Biochemist: The target is cytochrome B562 from Gallibacterium: MNTKSLIKTALFSSLLAFSSISFADTVVQEMQSFKENIGPVLKAENAEMMQKHLGELKAAAQRSLELVPGSLVKKGKDSAEFKDYQQGMQHFIAVIDESSALAAKGELEQAKEKAKDLLSIRNEYHKKYK

The starting nanobody is: QVQLQESGGGLVQAGGSLRLSCVASGRPISDYVNVWFRQAPGKERKFVAAIGRGGTEYAESVKGRFTISRDNAKNTVHLQMNSLKPEDTAVYYCHSLSLRRGPDYWGKGTQVTVSS

Here is the predicted structure of the unmutated complex.
Amino acid sequence: MNTKSLIKTALFSSLLAFSSISFADTVVQEMQSFKENIGPVLKAENAEMMQKHLGELKAAAQRSLELVPGSLVKKGKDSAEFKDYQQGMQHFIAVIDESSALAAKGELEQAKEKAKDLLSIRNEYHKKYK
Amino acid sequence: QVQLQESGGGLVQAGGSLRLSCVASGRPISDYVNVWFRQAPGKERKFVAAIGRGGTEYAESVKGRFTISRDNAKNTVHLQMNSLKPEDTAVYYCHSLSLRRGPDYWGKGTQVTVSS
Repeated sequence: MNTKSLIKTALFSSLLAFSSISFADTVVQEMQSFKENIGPVLKAENAEMMQKHLGELKAAAQRSLELVPGSLVKKGKDSAEFKDYQQGMQHFIAVIDESSALAAKGELEQAKEKAKDLLSIRNEYHKKYK
Repeated sequence: QVQLQESGGGLVQAGGSLRLSCVASGRPISDYVNVWFRQAPGKERKFVAAIGRGGTEYAESVKGRFTISRDNAKNTVHLQMNSLKPEDTAVYYCHSLSLRRGPDYWGKGTQVTVSS
């Protein structure tokens, strides 16, 4: 029922004496981490800063592979949509690793150019599976 | 391992009601999102309703008519189906979905037939 609400609730289930609540999105924290860290990667002034934000993105993407987005509950884990979601997160991680390797070589502008793919992947998968 | 067994299906006239039950064994149903799907002959399996710690969700076609609930003490998920229509005719499957890596489970299904 209550849209935010209530219901964050895997951690707060005791607040929910009532039974009527909409699903919490299981990947909300991970999507927020993508939102907060892609820009800083693209604007990083040095490799250390870029690697910091790439690390946050990778950790979030790895957690996302362990989760089922709430929107895909309706399809189930055996669906083509869920497999596509997993492939998208794996692709996201591969781009992070390539960008990180370029940054480690001191190739900061090339690392940023590669990291632009992260925006495209995030936007596609957020639109599909938000 | 989890095993799921549905019951409560049958033949009912349009406008009538049925209550489906899904009894789980192995692990608590509270560890999962518990989902009802249905599949009409020759059609894709379709989402009906789900219940988890974050609440409930319904397919648009059943909102206001169907209610999903669960009884954790009896390890049972229910689907109360009111104001049934012929288009609700299908095999109804209980499904336990893990929101994390791990196996999902399906029941064998129970037939619901709504005559006009």

Structural biologist: Every structure and binding effect here is a computed prediction, not an experimental finding.

Biochemist: I only have budget for variants that improve binding. Numbering sequentially along the nanobody, does G52L with R53W, T56Y and L99I qualify?

Structural biologist: It doesn't; predicted binding goes down. These swaps put bulky, largely hydrophobic groups into CDR2 and reshape a CDR3 side chain. Neither the start nor the variant docks reliably, so contacts can't explain the loss.

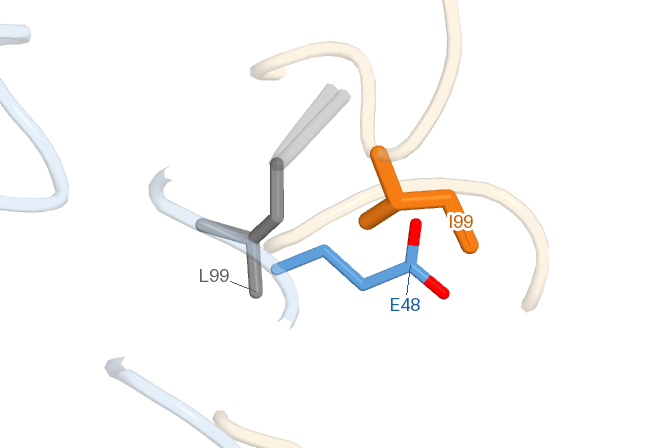
Overlay of L99I near target Glu48, with the old side chain gray, the new one orange and the target residue blue. Here and below, any dashes link polar atoms that lie close in one sampled model; the text follows the consensus of the predictions, so the two can differ.

Biochemist: I'd welcome your opinion on whether L99G pushes affinity up or down.

Structural biologist: Down, in the prediction. Glycine removes a hydrophobic side chain and may loosen CDR3, but without a dependable binding geometry that is only a possible reason.

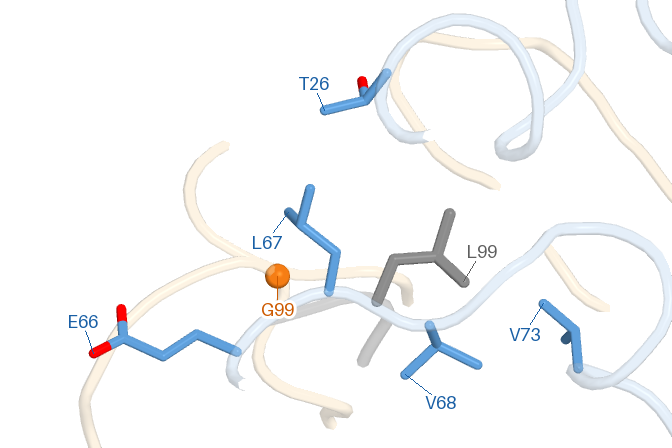
L99G with target Thr26, Glu66, Leu67, Val68 and Val73.

Biochemist: Is D104E an improvement or a regression over the best design so far?

Structural biologist: Neither; it is predicted to perform on par, so the start stays. This CDR3 swap lengthens the side chain and keeps its charge, and the nanobody's placement remains uncertain.

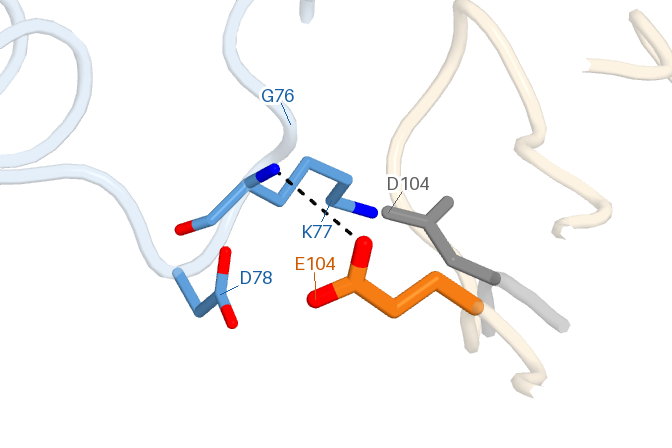
D104E with target Gly76, Lys77 and Asp78.

Biochemist: Claim: R53K, G55R, S98G and R101F together make a better binder. Agree or disagree?

Structural biologist: Disagree; it is predicted to bind worse. CDR2 gains positive charge, while CDR3 gains flexibility and an aromatic ring. No trustworthy interface emerges to show which matters.

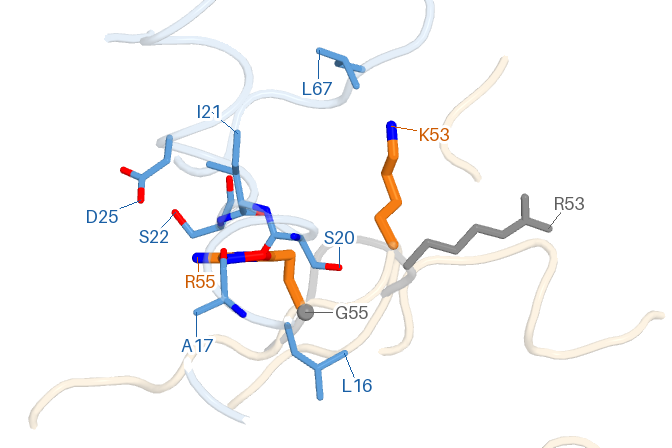
Overlay of G55R and R53K near target Ser20, Ile21, Ser22 and Asp25.

Biochemist: Does V33L disrupt association with the target?

Structural biologist: Yes, modelled association weakens. Leucine makes this CDR1 side chain longer, but neither version settles on a clear site, so the cause is unresolved.

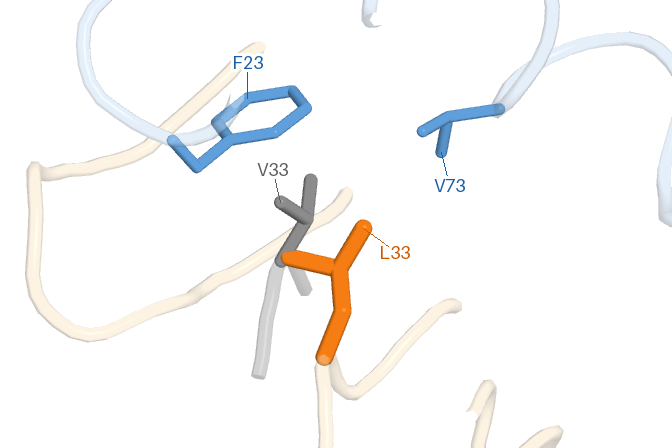
V33L with target Phe23 and Val73.

Biochemist: Suppose I51Y, T56N, R100G and R101F were introduced. What would happen to binding?

Structural biologist: It is expected to weaken. CDR2 gains a ring and an amide, and CDR3 trades neighboring arginines for glycine and phenylalanine. Docking is still too uncertain to interpret, and the start remains the best design so far.

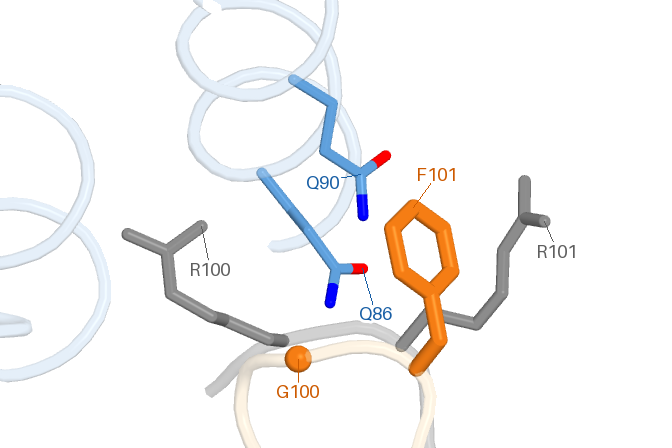
Overlay of R101F and R100G near target Gln86 and Gln90.

Biochemist: Does R53K with E57D, L99M and P103D qualify for my budget?

Structural biologist: It qualifies; predicted binding rises sharply, and all four swaps carry forward. A defined interface now appears. In CDR2, Asp57 lies against target Ile21 and Lys74, forming a salt bridge with the lysine. In CDR3, Met99 nestles against target Phe23, Thr26 and Val73, with a backbone hydrogen bond to Thr26.

A short acid plausibly suits that lysine, and flexible methionine can mold itself to a mostly hydrophobic patch. Binder Lys53 and Asp103 make no persistent contact, though losing proline could reshape CDR3. No single swap can take the credit.

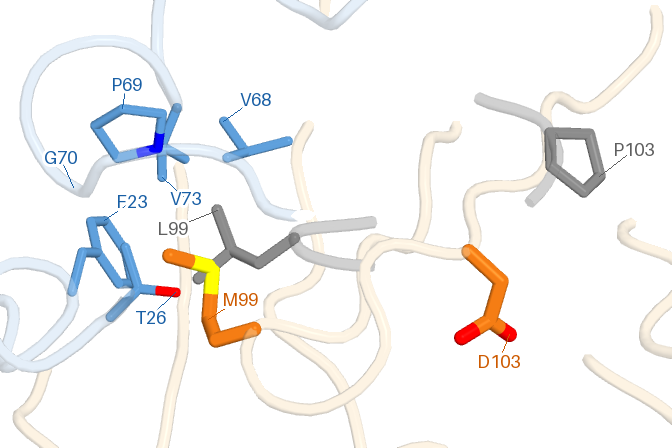
L99M and P103D with target Phe23, Thr26, Val68 and Val73.

Biochemist: Would V33L, D57G, L97P and D104L together push affinity up or down?

Structural biologist: Far down, by prediction, and the defined docking is lost. Beforehand, binder Val33 meets target Phe23, while CDR3's Leu97 and Asp104 meet target Val68 and Lys77, respectively. The variant alters each and removes the acid that pairs with target Lys74. Proline may also distort the loop, so there are several suspects.

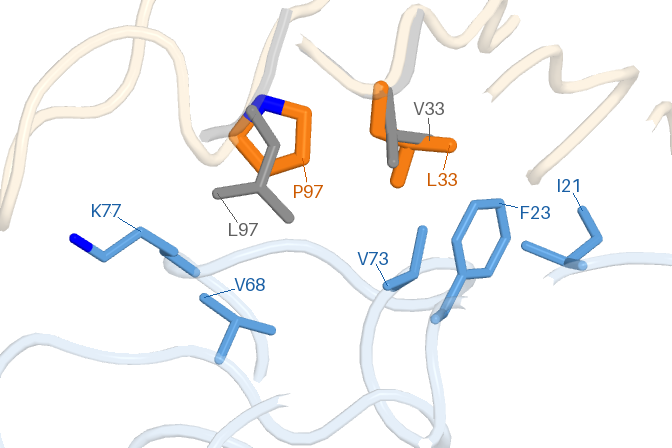
Overlay of V33L and L97P near target Phe23, Val68, Val73 and Lys77.

Biochemist: Is V33I with D57E, R101K and D104E an improvement or a regression?

Structural biologist: A large predicted regression, with no reliable placement left. The original side chains touch target Phe23, Ile21, Lys74 and Lys77, with binder Arg101 just grazing target Glu66 and Leu67. Every swap preserves charge or hydrophobic character, which suggests that length and shape matter somewhere in this set.

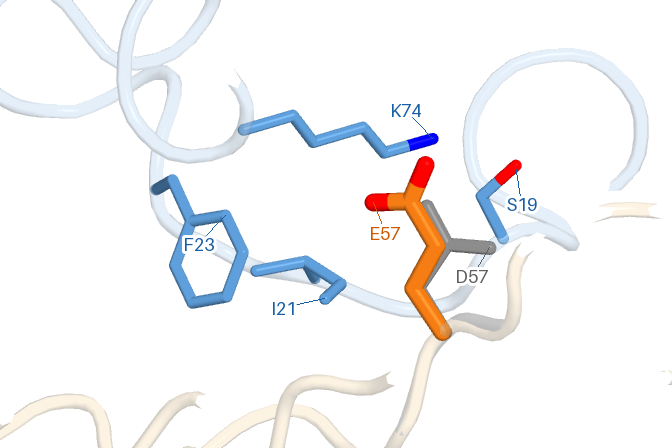
Overlay of D57E near target Ser19, Ile21, Phe23 and Lys74.

Biochemist: Claim: L97N beats the best design so far. Agree or disagree?

Structural biologist: Disagree; computed binding is far worse. Binder Leu97 rests against target Val68, and with asparagine the nanobody has no convincing fit. This swap stands alone, so the position clearly matters in the model. A polar amide probably makes a poor partner for that hydrophobic surface.

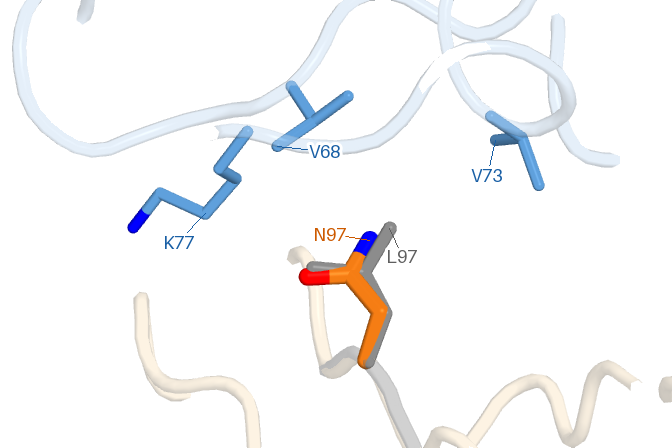
Overlay of L97N near target Val68, Val73 and Lys77.

Biochemist: Does R101T disrupt association?

Structural biologist: No, predicted association improves, and the swap is kept. Like arginine, Thr101 in CDR3 only brushes target Glu66 and Leu67. Binder Met99 even loses its packing against target Thr26, though the hydrogen bond remains. The contacts don't explain the gain; perhaps a small, neutral residue is easier to accommodate at this edge.

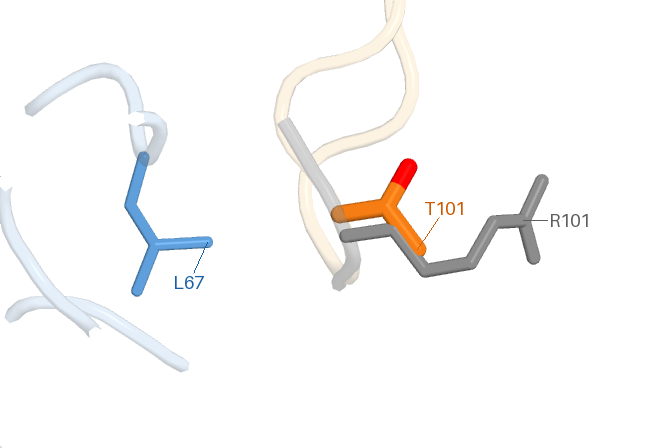
R101T with target Leu67.

Biochemist: Suppose A50K, G54N, T56Y and M99I go in. What happens?

Structural biologist: Binding is expected to weaken greatly, and the docking becomes uncertain. Beforehand, CDR2's Ala50 sits against target Phe23, while its Gly54 and Thr56 skim the target around Ser19. Binder Met99 contacts target Phe23, Ala24 and Val73. A charge beside the phenylalanine, or a stiffer branched residue replacing methionine, could spoil that fit, but the effects aren't separated.

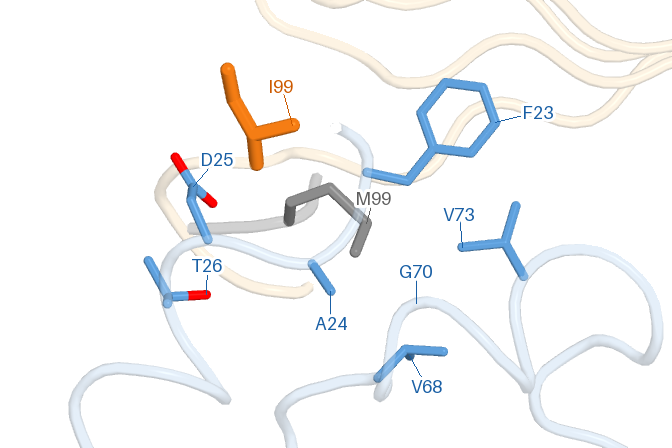
Overlay of M99I near target Phe23, Ala24, Thr26 and Val73.

Biochemist: Does D57E with M99L, T101K and D104E earn a place in my budget?

Structural biologist: It doesn't; predicted binding drops steeply, although the interface survives. Binder Glu57 keeps the salt bridge to target Lys74, Glu104 still meets target Lys77, and Lys101 grazes target Glu66. Binder Leu99 touches target Phe23, Thr26, Val68 and Val73, with the backbone hydrogen bond moving from Thr26 to Val68.

Binder Val33 and Leu97 even gain contacts with target Val73 and Lys77, respectively. The shifted hydrogen bond may signal a less favorable loop position, but the contacts don't readily explain so large a loss.

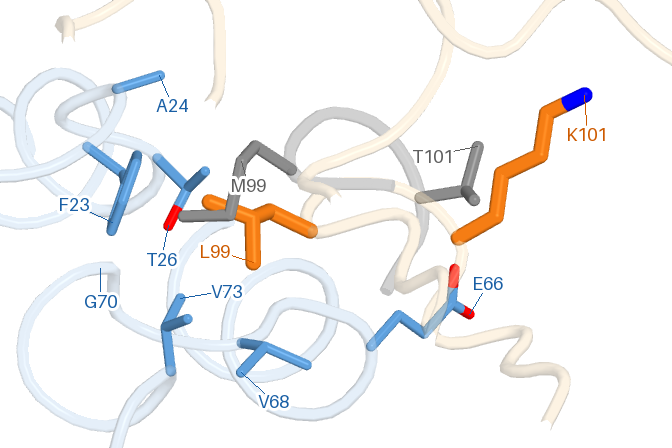
M99L and T101K with target Phe23, Thr26, Glu66, Val68 and Val73.

Biochemist: What's your opinion on D57E, L97V, M99L and D103P: affinity up or down?

Structural biologist: Sharply down in the model, with no dependable bound arrangement. The swaps lengthen the acid facing target Lys74, shorten the side chain against target Val68 and replace the methionine beside target Phe23. Proline also returns to binder position 103, which has no lasting contact but could influence loop shape. Any of these might contribute.

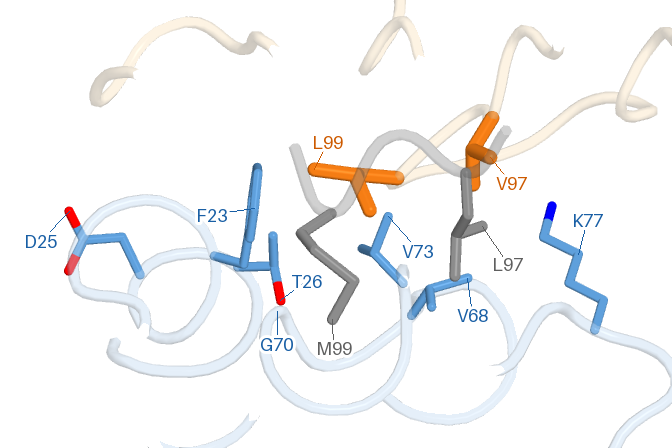
M99L and L97V with target Phe23, Thr26, Val68 and Val73.

Biochemist: Is I29V with D31R, V35L and A50L an improvement or a regression over the best design so far?

Structural biologist: A predicted improvement, and all four carry forward. In CDR1, Val35 scarcely reaches target Val73, whereas Leu35 packs against it. In CDR2, Ala50 touches target Phe23, whereas Leu50 lies against target Lys74, whose long hydrocarbon stem can suit a leucine.

Binder positions 29 and 31 have no consistent target contact before or after. Better filling of the interface by the leucines is a reasonable inference, though neither is tested alone.

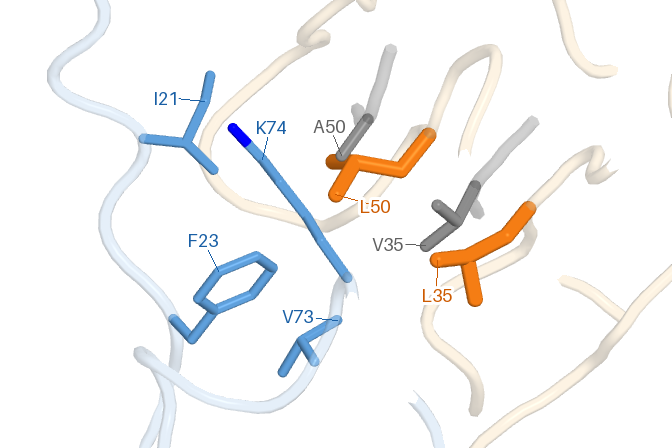
A50L and V35L with target Ile21, Phe23, Val73 and Lys74.

Biochemist: Claim: G102L makes a better binder. Agree or disagree?

Structural biologist: Disagree; it is predicted to bind far worse. Gly102 in CDR3 makes a backbone hydrogen bond to target Lys77, and with leucine the complex is no longer well defined. Glycine probably permits a close approach or backbone bend that a bulky side chain prevents.

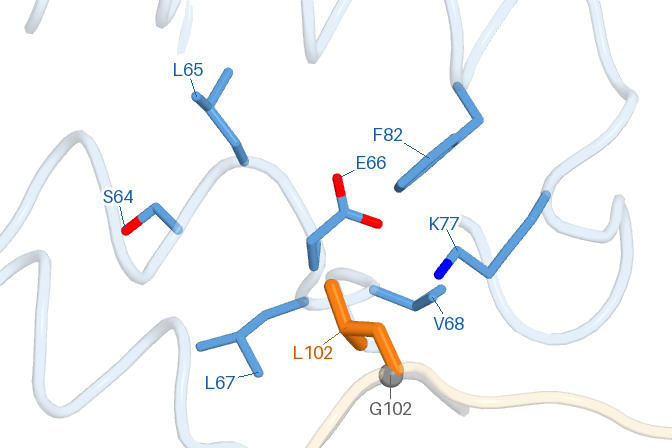
Overlay of G102L near target Leu65, Val68, Lys77 and Phe82.

Biochemist: Do G55N, D57L, L97M and G102A disrupt association?

Structural biologist: Yes, severely in the prediction, leaving no credible docking. Leucine can't replace binder Asp57's salt bridge to target Lys74. The variant also changes binder Leu97, now against target Val68 and Val73, and adds side chains to binder Gly102 and Gly55, the latter just touching target Ile21. The lost charge pair is one plausible cause among several.

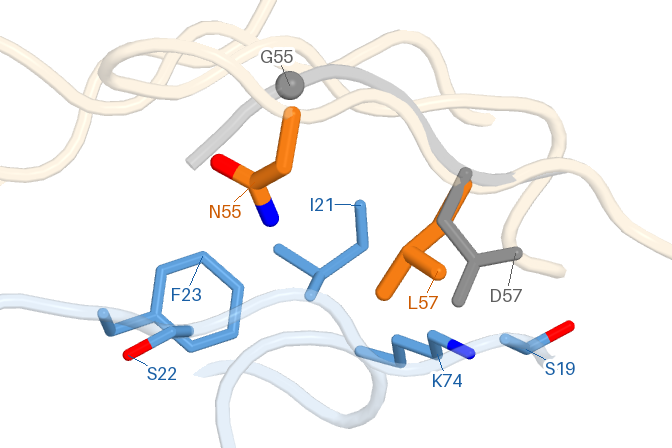
Overlay of D57L and G55N near target Ile21, Phe23 and Lys74.

Biochemist: Suppose L35V, L50A, D57E and M99L were introduced. How would binding respond?

Structural biologist: It is expected to weaken greatly. Binder Val35 retreats to a glancing contact with target Val73, and Ala50 loses touch with target Lys74. Binder Glu57 keeps the salt bridge but loses target Ile21. Binder Leu99 meets target Phe23 and Asp25, giving up Val73 and the hydrogen bond to Thr26. Together these suggest a looser fit that the salt bridge can't rescue.

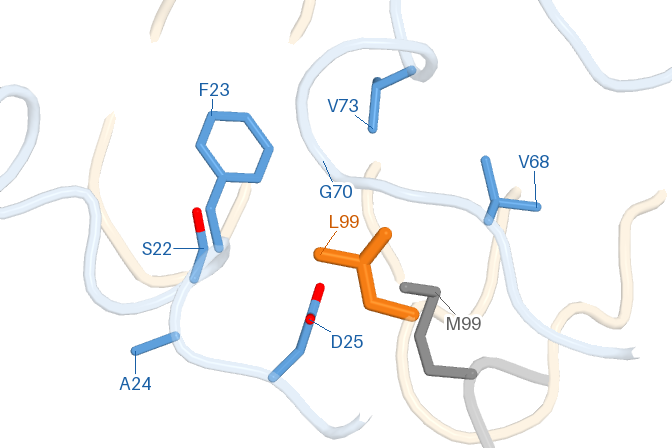
M99L with target Phe23, Asp25, Val68 and Val73.

Biochemist: Which design is best overall?

Structural biologist: The one carrying I29V, D31R, V35L, A50L, R53K, E57D, L99M, R101T and P103D. It is predicted to bind far better than the start, with a confidently modelled interface.

Its sequence is: QVQLQESGGGLVQAGGSLRLSCVASGRPVSRYVNLWFRQAPGKERKFVALIGKGGTDYAESVKGRFTISRDNAKNTVHLQMNSLKPEDTAVYYCHSLSMRTGDDYWGKGTQVTVSS

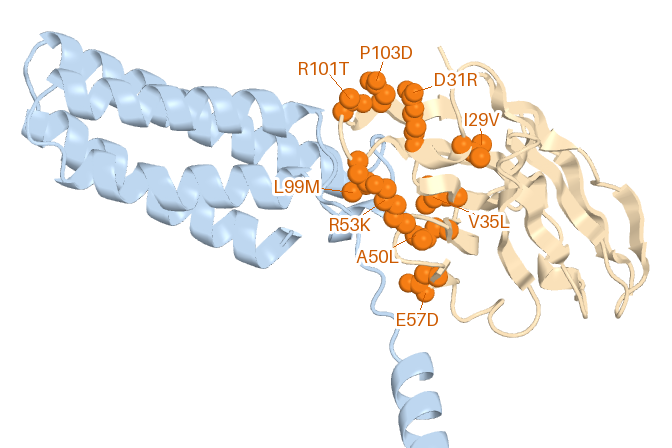
The final complex, with the target pale blue, the binder pale orange and side chains that differ from the start as orange spheres.

Biochemist: What does this target want from a binder?

Structural biologist: The predictions favor hydrophobic cover for target Phe23, Val68 and Val73, supplied by binder Val33, Leu35, Leu97 and Met99, whose position also provides a backbone hydrogen bond to target Thr26. They favor surrounding target Lys74 with binder Phe37, Phe47 and Leu50 while Asp57 pairs with its charge. Binder Gly102 and Asp104 engage target Lys77, and framework Arg45 forms a salt bridge with target Asp78, though these framework contacts are never varied. At binder position 101, threonine is preferred to arginine.

The clearest things to avoid in the binder are polar asparagine at 97 and bulky leucine at 102, each very costly alone in the model. Every variant replacing Asp57 or Met99 also fares much worse, even with similar residues, though always alongside other swaps. The predictions therefore favor keeping a short acid at 57, leucine at 97, flexible methionine at 99 and glycine at 102.